Q: The target is CsgH, a curli-like amyloid fiber formation chaperone from Hyphomicrobiales.

Target sequence: MSVIARASSGPLACEIRKASIGDAVQLTGVVSSSVALSGQVRFVLTKSGPSGNSNVSQGNAFDLAAGAEDHVSHVTINLGQQDRAMLEFVATSKDGVTCRATATFEF

Starting antibody Fv, numbered sequentially along each chain: VH: QVQLQQSRAELARPGASVKMSCKASGYTFTGHAIQWVKQRPGQALEWIGYILPGDNFVKNNQKFKDKATLTADKSSSTAYMQLSSLTSDDSAVYYCARENLFRTYWGQGTTLTVSS VL: DIVLTQSPAILSVTPGDSVSLSCRASQSINRDLHWYQQRSHESPRLLITYAKKLASGIPSRFSGNGSGTDFTLNINSVETEDFGMYFCQQDYSSTITFGGGTKLEIK

Here is the predicted structure of the unmutated complex.
């Protein structure tokens, strides 16, 4: 599973990872922390282009032990020619620490 | 549109260090990893590592861990690779690349020649 | 590391011939296998992604198949612009590797 984008703020990190699944690609939101930390994530995929438009939004909680990671969000993407997509992954701890990873995709 | 412009060819002596650059344009620099690849004349491509410019996270090929240092400057949208303790084996073309799921964009390459 | 073994090392053909290039992985990599073309003195160019998906702007005479460990790049009716090097690459693991290459040359 390859990392496409990553951001961090203090102990909190958020990654967008990819892996193949059938004829498509799965995008995964991964949250991690160097210290024990809990909070919420949002995972928003916006797709536009000739094959149509869509918006997928997911929200999940996380509760991490120190040094752990959690795979909190998943979406499958398959773009046709001239399609574009944007993925935004935001993690916010209960204490208000926020990281934001963003990736764009083109075919 | 998306473009990776690499720095000029380098000529260096054994034991020296060089730092080459990869300037990105046409996309959000912090949203994608920058890969670095080595190719000696007539040989295969060899992955050096990548940097994630959002927080400067680096993953190295173990072979290059003590050879290559990857950094990025968000304000100039530029990734850097420093090669240290140069030997003739470091003579190669070095590419930067930005991966997208269904596309890959490559810089034009920077040629390094190490000669005594 | 995942080893990618390409064969043959050199393939001599006449324009108009159809050819198949092989890439074998040392372990299953699902469909996380990508094919690149490199002409003399040029940067690599993505041809096929995720084993089968034709990259944007690539002619339909190129196609790919395979999954797991055995992968094939097909060129139907080779054109003079197709001569050069072909590499497979995997990103199934966090350590990216390339195959040794197949040189496609004029007979």
């Amino acid at each position: 599973m390859s990392v496409i984008a990553r951001a961090s703020s203090g102990p909190l990190a958020c990654e967008i990872r990819k892996a193949s699944i059938g004829d498509a690609v799965q995008l995964t939101g991964v949250v991690s922390s160097s210290v024990a930390l809990s909070g919420q994530v949002r995972f928003v995929l916006t797709k536009s282009g000739p094959s149509g438009n869509s918006n997928v939004s997911q929200g999940n909680a996380f509760d991490l032990a120190a040094g752990a990671e959690d795979h909190v969000s998943h979406v499958t993407i398959n773009l046709g020619q001239q399609d574009r997509a944007m993925l935004e992954f935001v993690a916010t701890s209960k204490d208000g620490v926020t990281c934001r990873a963003t990736a764009t995709f083109e075919f | 549109q998306v473009q990776l412009q690499q720095s000029r060819a380098e000529l260096a002596r054994p034991g020296a260090s060089v730092k080459m650059s990869c300037k990105a344009s046409g996309y959000t620099f912090t949203g994608h990893a920058i890969q670095w690849v080595k190719q000696r004349p007539g040989q295969a491509l060899e992955w050096i590592g990548y940097i994630l410019p959002g927080d400067n996270f680096v993953k190295n090929n173990q072979k290059f861990k003590d050879k290559a240092t990857l950094t990025a400057d968000k304000s100039s949208s530029t990734a850097y690779m420093q090669l240290s303790s140069l030997t003739s084996d470091d003579s190669a073309v070095y590419y930067c690349a930005r991966e997208n799921l269904f596309r890959t964009y490559w810089g034009q390459g920077t040629t390094l020649t190490v000669s005594s | 590391d995942i080893v990618l073994t390409q064969s043959p090392a050199i393939l001599s053909v006449t324009p108009g011939d159809s050819v198949s290039l092989s890439c074998r992985a040392s372990q299953s990599i699902n469909r996380d296998l990508h094919w690149y073309q490199q002409r003399s003195h040029e940067s690599p160019r993505l041809l096929i992604t995720y084993a089968k998906k034709l990259a944007s702007g690539i002619p339909s005479r190129f196609s790919g198949n395979g999954s797991g460990t055995d992968f094939t790049l097909n060129i139907n009716s080779v054109e003079t612009e197709d001569f050069g090097m072909y590499f497979c690459q995997q990103d199934y693991s966090s350590t990216i590797t390339f195959g040794g290459g197949t040189k496609l040359e004029i007979k």

A: Every structure and effect described here is a prediction, with no binding measurements behind it.

Q: What does VL K53V+S93A do?

A: VL Lys53 hydrogen-bonds to target Asn78 and the Leu79 backbone and lies against Phe107, while VL Ser93 grazes target Ser2. The variant ranks lower than the starting design, which remains the parent. Valine rests on Leu79 and alanine makes no steady contact, so lost hydrogen bonds may be the cost.

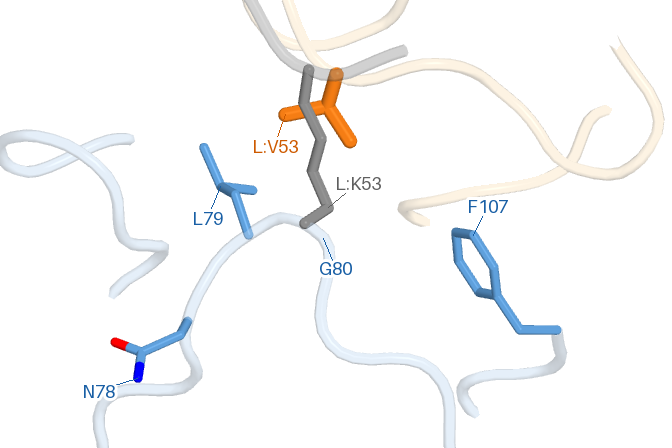
VL K53V is shown near target Asn78, Leu79 and Phe107, with the old side chain gray, the new one orange and target residues blue. In every panel, a dashed line is a polar contact in that particular model; the discussion ignores those that don't recur across predictions.

Q: And VH G31E with VL K53L?

A: VH Gly31 skims target Ile4, Ala5, Thr102 and Ala103, and VL Lys53 has the contacts just described. This pair is predicted to diminish binding. Glutamate gains a hydrogen bond to target Thr102, but leucine, like valine, cannot replace the lysine's polar bonds.

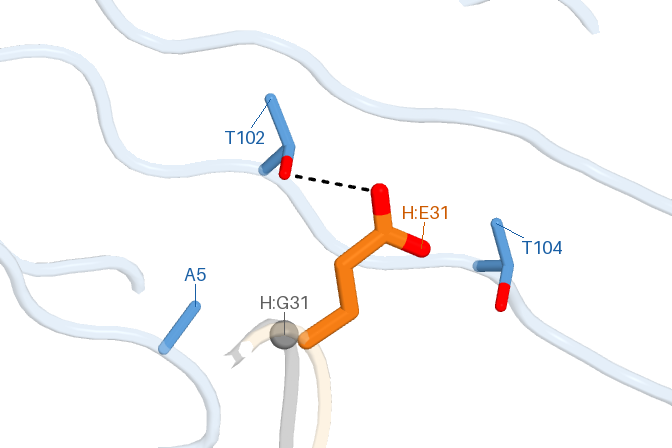
VH G31E is shown with target Ala5, Thr102 and Thr104.

Q: What about VH D55K+L101A?

A: VH Asp55 forms a salt bridge with target Arg6 and a hydrogen bond with Ser8. VH Leu101 nestles against target Lys18, Val25, Leu27 and Phe105. Affinity is expected to fall sharply. Lysine only brushes Ser8 and alanine keeps just Phe105, so both charge pairing and hydrophobic packing probably suffer.

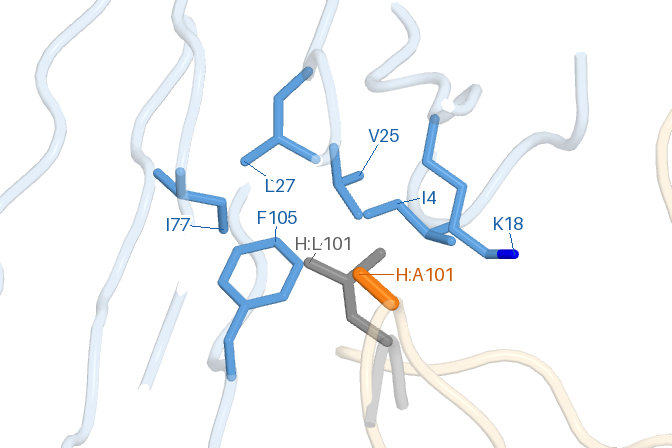
VH L101A is shown with target Lys18, Val25, Leu27 and Phe105.

Q: How does VH L52F with VL Y92H fare?

A: VH Leu52 touches target Val3 and Arg6, and VL Tyr92 makes a backbone-to-backbone hydrogen bond with target Met1. The variant is predicted to boost binding and becomes the parent. Histidine keeps that bond, while phenylalanine covers the target strand from Val3 through Arg6. The broader packing is a plausible reason, though neither change is tested alone.

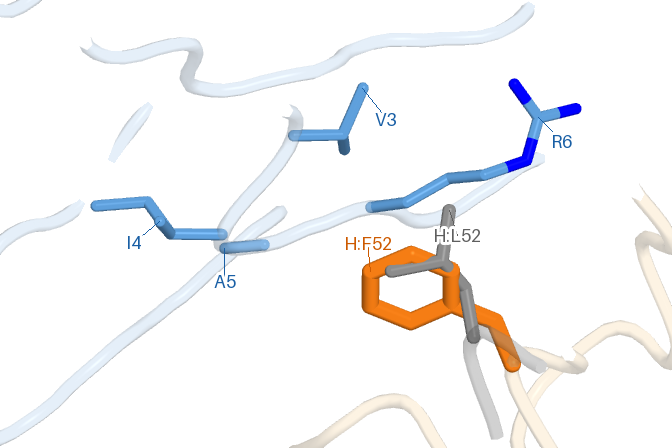
VH L52F is shown with target Val3, Ile4, Ala5 and Arg6.

Q: What happens with VH N100Y+VL D32K?

A: VH Asn100 sits against target Phe105, and VL Asp32 hydrogen-bonds to the side chain and backbone of target Ser20. This variant ranks far lower. The complex cannot be modelled with confidence, so there are no contacts to explain why.

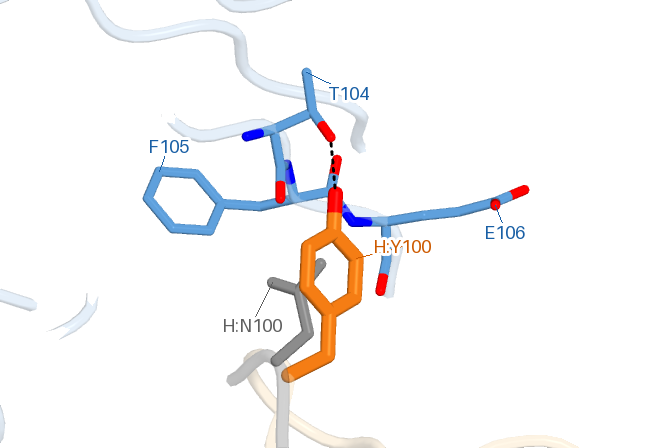
VH N100Y is shown with target Thr104, Phe105 and Glu106.

Q: And VH R103H with VL A55V?

A: In the parent, VH Arg103 hydrogen-bonds to the target Glu106 backbone, and the VL Ala55 backbone to target Gln81. Predicted binding is about the same, and the parent stays. Both replacements make only glancing contact, suggesting that these bonds contribute little.

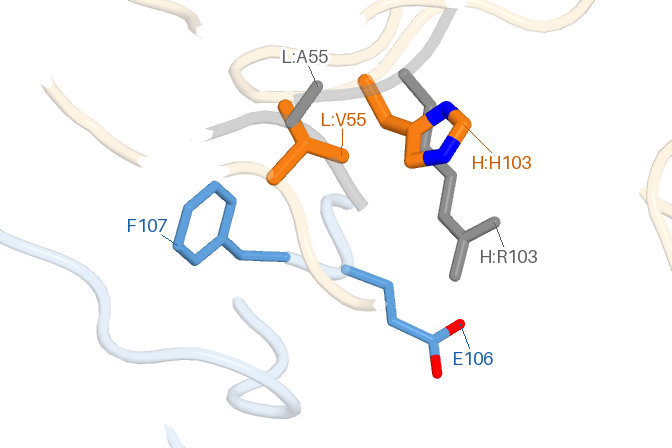
VH R103H and VL A55V are shown with target Glu106 and Phe107.

Q: What does VH F57D+VL R31T do?

A: VH Phe57 leans on target Arg6. VL Arg31 hydrogen-bonds to target Ser20 and Gly22 and forms a salt bridge with Asp23. The pair is expected to reduce affinity. Aspartate gains a salt bridge to Arg6, while threonine keeps the hydrogen bonds but loses Asp23. The new charge pair may not repay the loss of the ring and the old bridge.

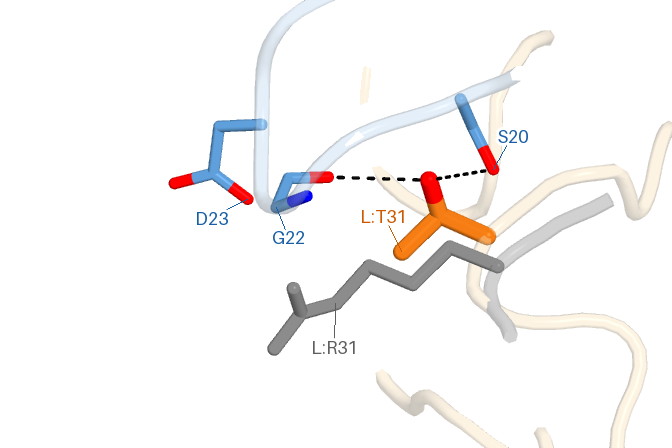
VL R31T is shown with target Ser20, Gly22 and Asp23.

Q: What about VH N100V with VL R31N?

A: VH Asn100 touches target Phe105, and VL Arg31 spans target Ser20, Gly22 and Asp23. The variant ranks level with the parent, which is retained. Valine still meets Phe105, and asparagine keeps both hydrogen bonds without the salt bridge. That bridge thus looks dispensable, unless valine compensates.

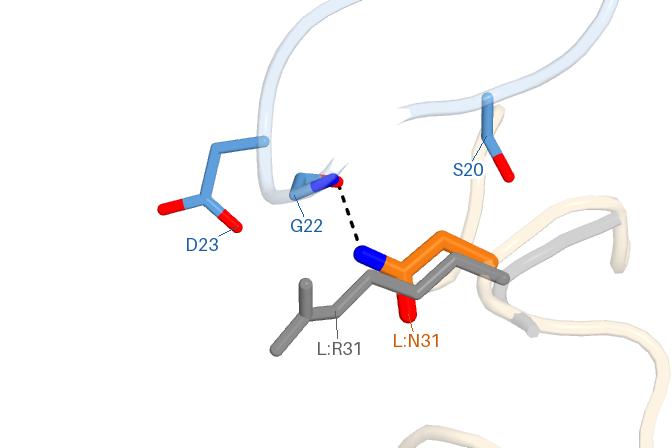
VL R31N is shown with target Ser20, Gly22 and Asp23.

Q: How does VH D55E+L101N compare?

A: VH Asp55 engages target Arg6 and Ser8, while VH Leu101 now contacts target Lys18, Leu79, Phe105 and Phe107. Together the changes are predicted to diminish binding. Glutamate keeps the Ser8 bond but misses Arg6, so reach seems to matter alongside charge. Polar asparagine gives up the hydrophobic cluster, touching only Lys18.

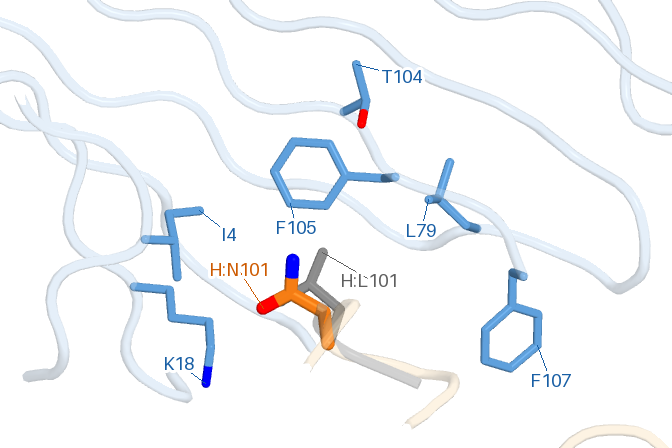
VH L101N is shown with target Lys18, Leu79, Phe105 and Phe107.

Q: And VH F52N+F102V?

A: VH Phe52 covers target Val3 through Arg6, and VH Phe102 lies against target Leu79, Gly80 and Phe107. This variant ranks lower. Asparagine retains only Arg6 and valine loses Gly80, so the smaller side chains probably bury less surface.

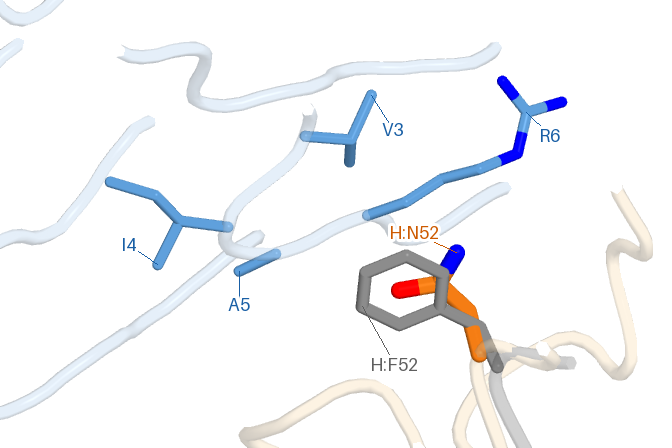
VH F52N is shown with target Val3, Ile4, Ala5 and Arg6.

Q: What happens with VH F57Y+VL D32E?

A: VH Phe57 rests on target Arg6, and VL Asp32 holds target Ser20 by side chain and backbone. The changes are expected to reduce affinity. Tyrosine still meets Arg6. Glutamate touches target Ala19 and keeps the Ser20 backbone bond but loses the side-chain one, perhaps because it is too long.

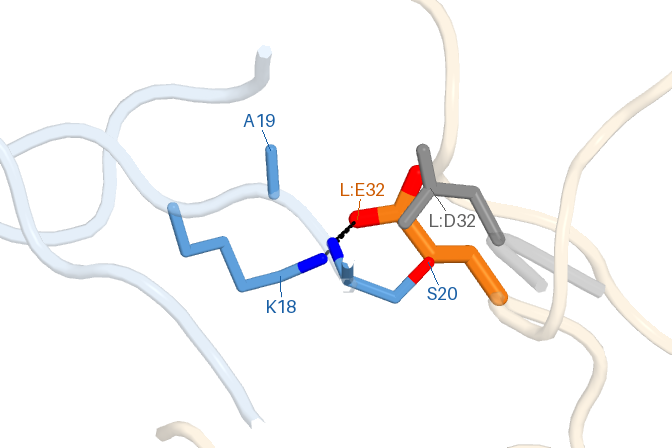
VL D32E is shown with target Lys18, Ala19 and Ser20.

Q: What about VH F57T with VL L54F?

A: VH Phe57 contacts target Arg6, and the VL Leu54 backbone hydrogen-bonds to target Gln81. The result ranks lower. Threonine adds a hydrogen bond to Arg6, but the Gln81 bond disappears. Losing either that bond or the ring beside Arg6 could be responsible.

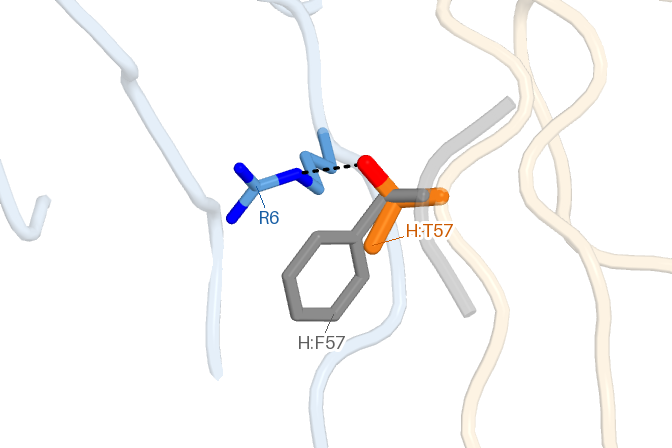
VH F57T is shown with target Arg6.

Q: How does VH D55Q+VL K53T fare?

A: VH Asp55 pairs with target Arg6 and Ser8, and VL Lys53 now hydrogen-bonds to the target Asp23 backbone. The pair is predicted to diminish binding greatly. Neutral glutamine bonds to the Arg6 backbone, giving up the salt bridge and the Ser8 bond, while threonine no longer reaches Asp23. These polar losses probably add up.

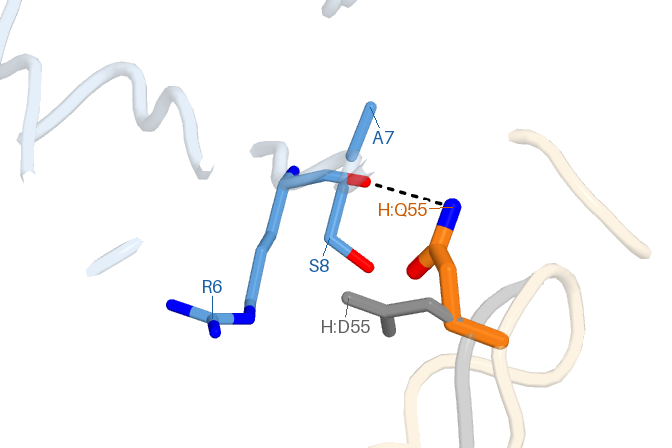
VH D55Q is shown with target Arg6, Ala7 and Ser8.

Q: And VH G31E+N100G?

A: VH Gly31 lightly touches target Ile4 and Thr102, and VH Asn100 lies against target Phe105. This variant is expected to enhance affinity and becomes the parent. Glutamate both contacts and hydrogen-bonds to Thr102. Glycine hardly reaches Phe105, but VH His32 now does, and it also bonds to the target Thr104 backbone. Removing a side chain may let the loops settle closer. G31E ranks lower when paired with VL K53L, so neither change earns the credit alone.

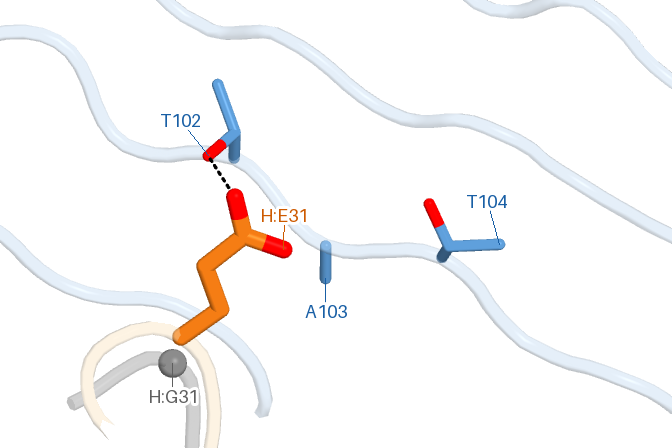
VH G31E is shown with target Thr102, Ala103 and Thr104.

Q: What does VH R103K with VL L54D do?

A: VH Arg103 now rests on target Phe107, and the VL Leu54 backbone bonds to target Gln81. Expected affinity is essentially unchanged, so the parent stays. Lysine makes no lasting contact, again suggesting a minor role for this position. Aspartate keeps the Gln81 bond, which uses only the backbone.

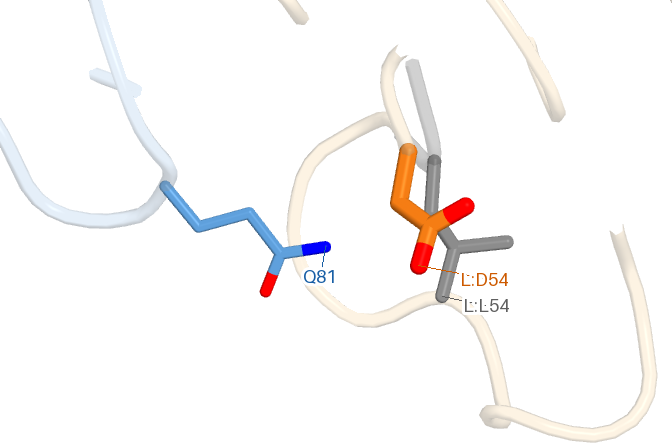
VL L54D is shown with target Gln81.

Q: What about VH F57W+VL R31Y?

A: VH Phe57 sits against target Arg6, and VL Arg31 engages target Ser20, Gly22 and Asp23. The variant ranks lower. Tryptophan adds no new partner, and tyrosine loses the Gly22 hydrogen bond and the Asp23 bridge. Since the variant with asparagine holds level without that bridge, the Gly22 bond or the added bulk seems a likelier cause.

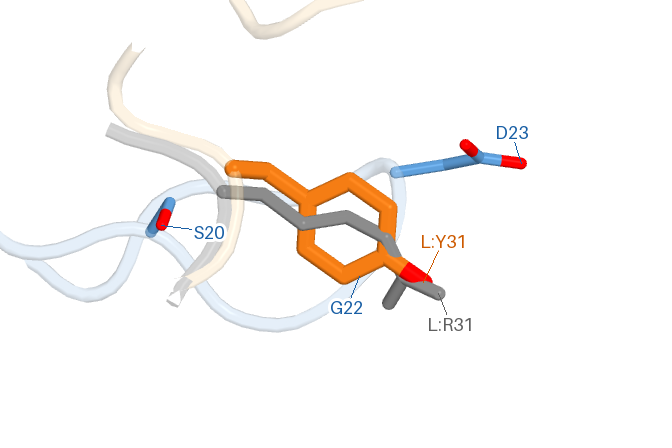
VL R31Y is shown with target Ser20, Gly22 and Asp23.

Q: And VH D55V with VL N30G?

A: VH Asp55 bonds to target Arg6 and Ser8, whereas VL Asn30 only skims target Ser20. The pair is expected to reduce affinity severely. Glycine's contact is just as faint, and valine touches target Ala7 and Ser8 without either polar bond. The missing aspartate is the probable cause.

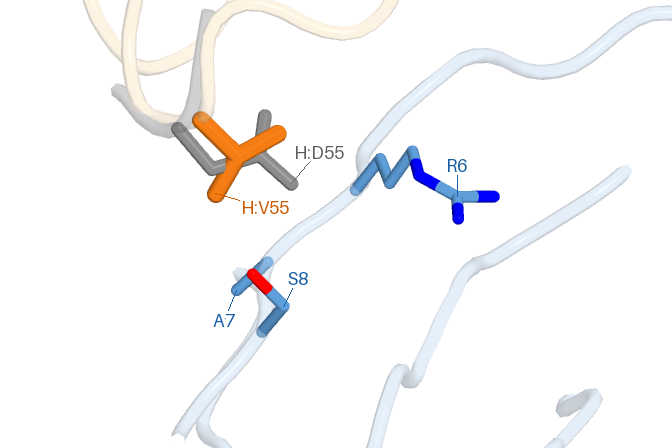
VH D55V is shown with target Arg6, Ala7 and Ser8.

Q: Which design is best overall?

A: The one carrying VH G31E+L52F+N100G and VL Y92H ranks far higher than the start, and its interface is modelled with confidence.

Its sequence is: VH: QVQLQQSRAELARPGASVKMSCKASGYTFTEHAIQWVKQRPGQALEWIGYIFPGDNFVKNNQKFKDKATLTADKSSSTAYMQLSSLTSDDSAVYYCAREGLFRTYWGQGTTLTVSS VL: DIVLTQSPAILSVTPGDSVSLSCRASQSINRDLHWYQQRSHESPRLLITYAKKLASGIPSRFSGNGSGTDFTLNINSVETEDFGMYFCQQDHSSTITFGGGTKLEIK

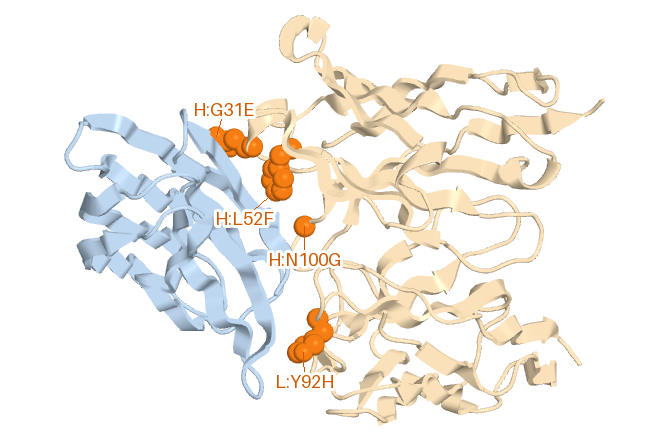
The whole final complex is shown with the target pale blue, the binder pale orange and side chains that differ from the start as orange spheres.

Q: What does this target want from a binder?

A: With changes made only in pairs, individual roles are inferred. The predictions most consistently favor a short acid at VH 55, facing target Arg6 and Ser8. Nearby, they favor phenylalanine at VH 52 across target Val3 to Arg6, and at VH 57 against Arg6. Large hydrophobic side chains, VH Leu101 and Phe102, suit the patch around target Leu79, Phe105 and Phe107. VH Glu31, facing target Thr102, is favored together with VH Gly100.

Around target Ser20 to Asp23, the predictions favor polar groups: VL Asp32, VL Lys53 and a VL 31 residue that keeps the Gly22 hydrogen bond. VH 103 appears tolerant. They disfavor replacing VH Asp55, even with glutamate, putting small or polar residues in the hydrophobic positions, trading VL Lys53 for a shorter uncharged side chain, and combining VH Tyr100 with VL Lys32.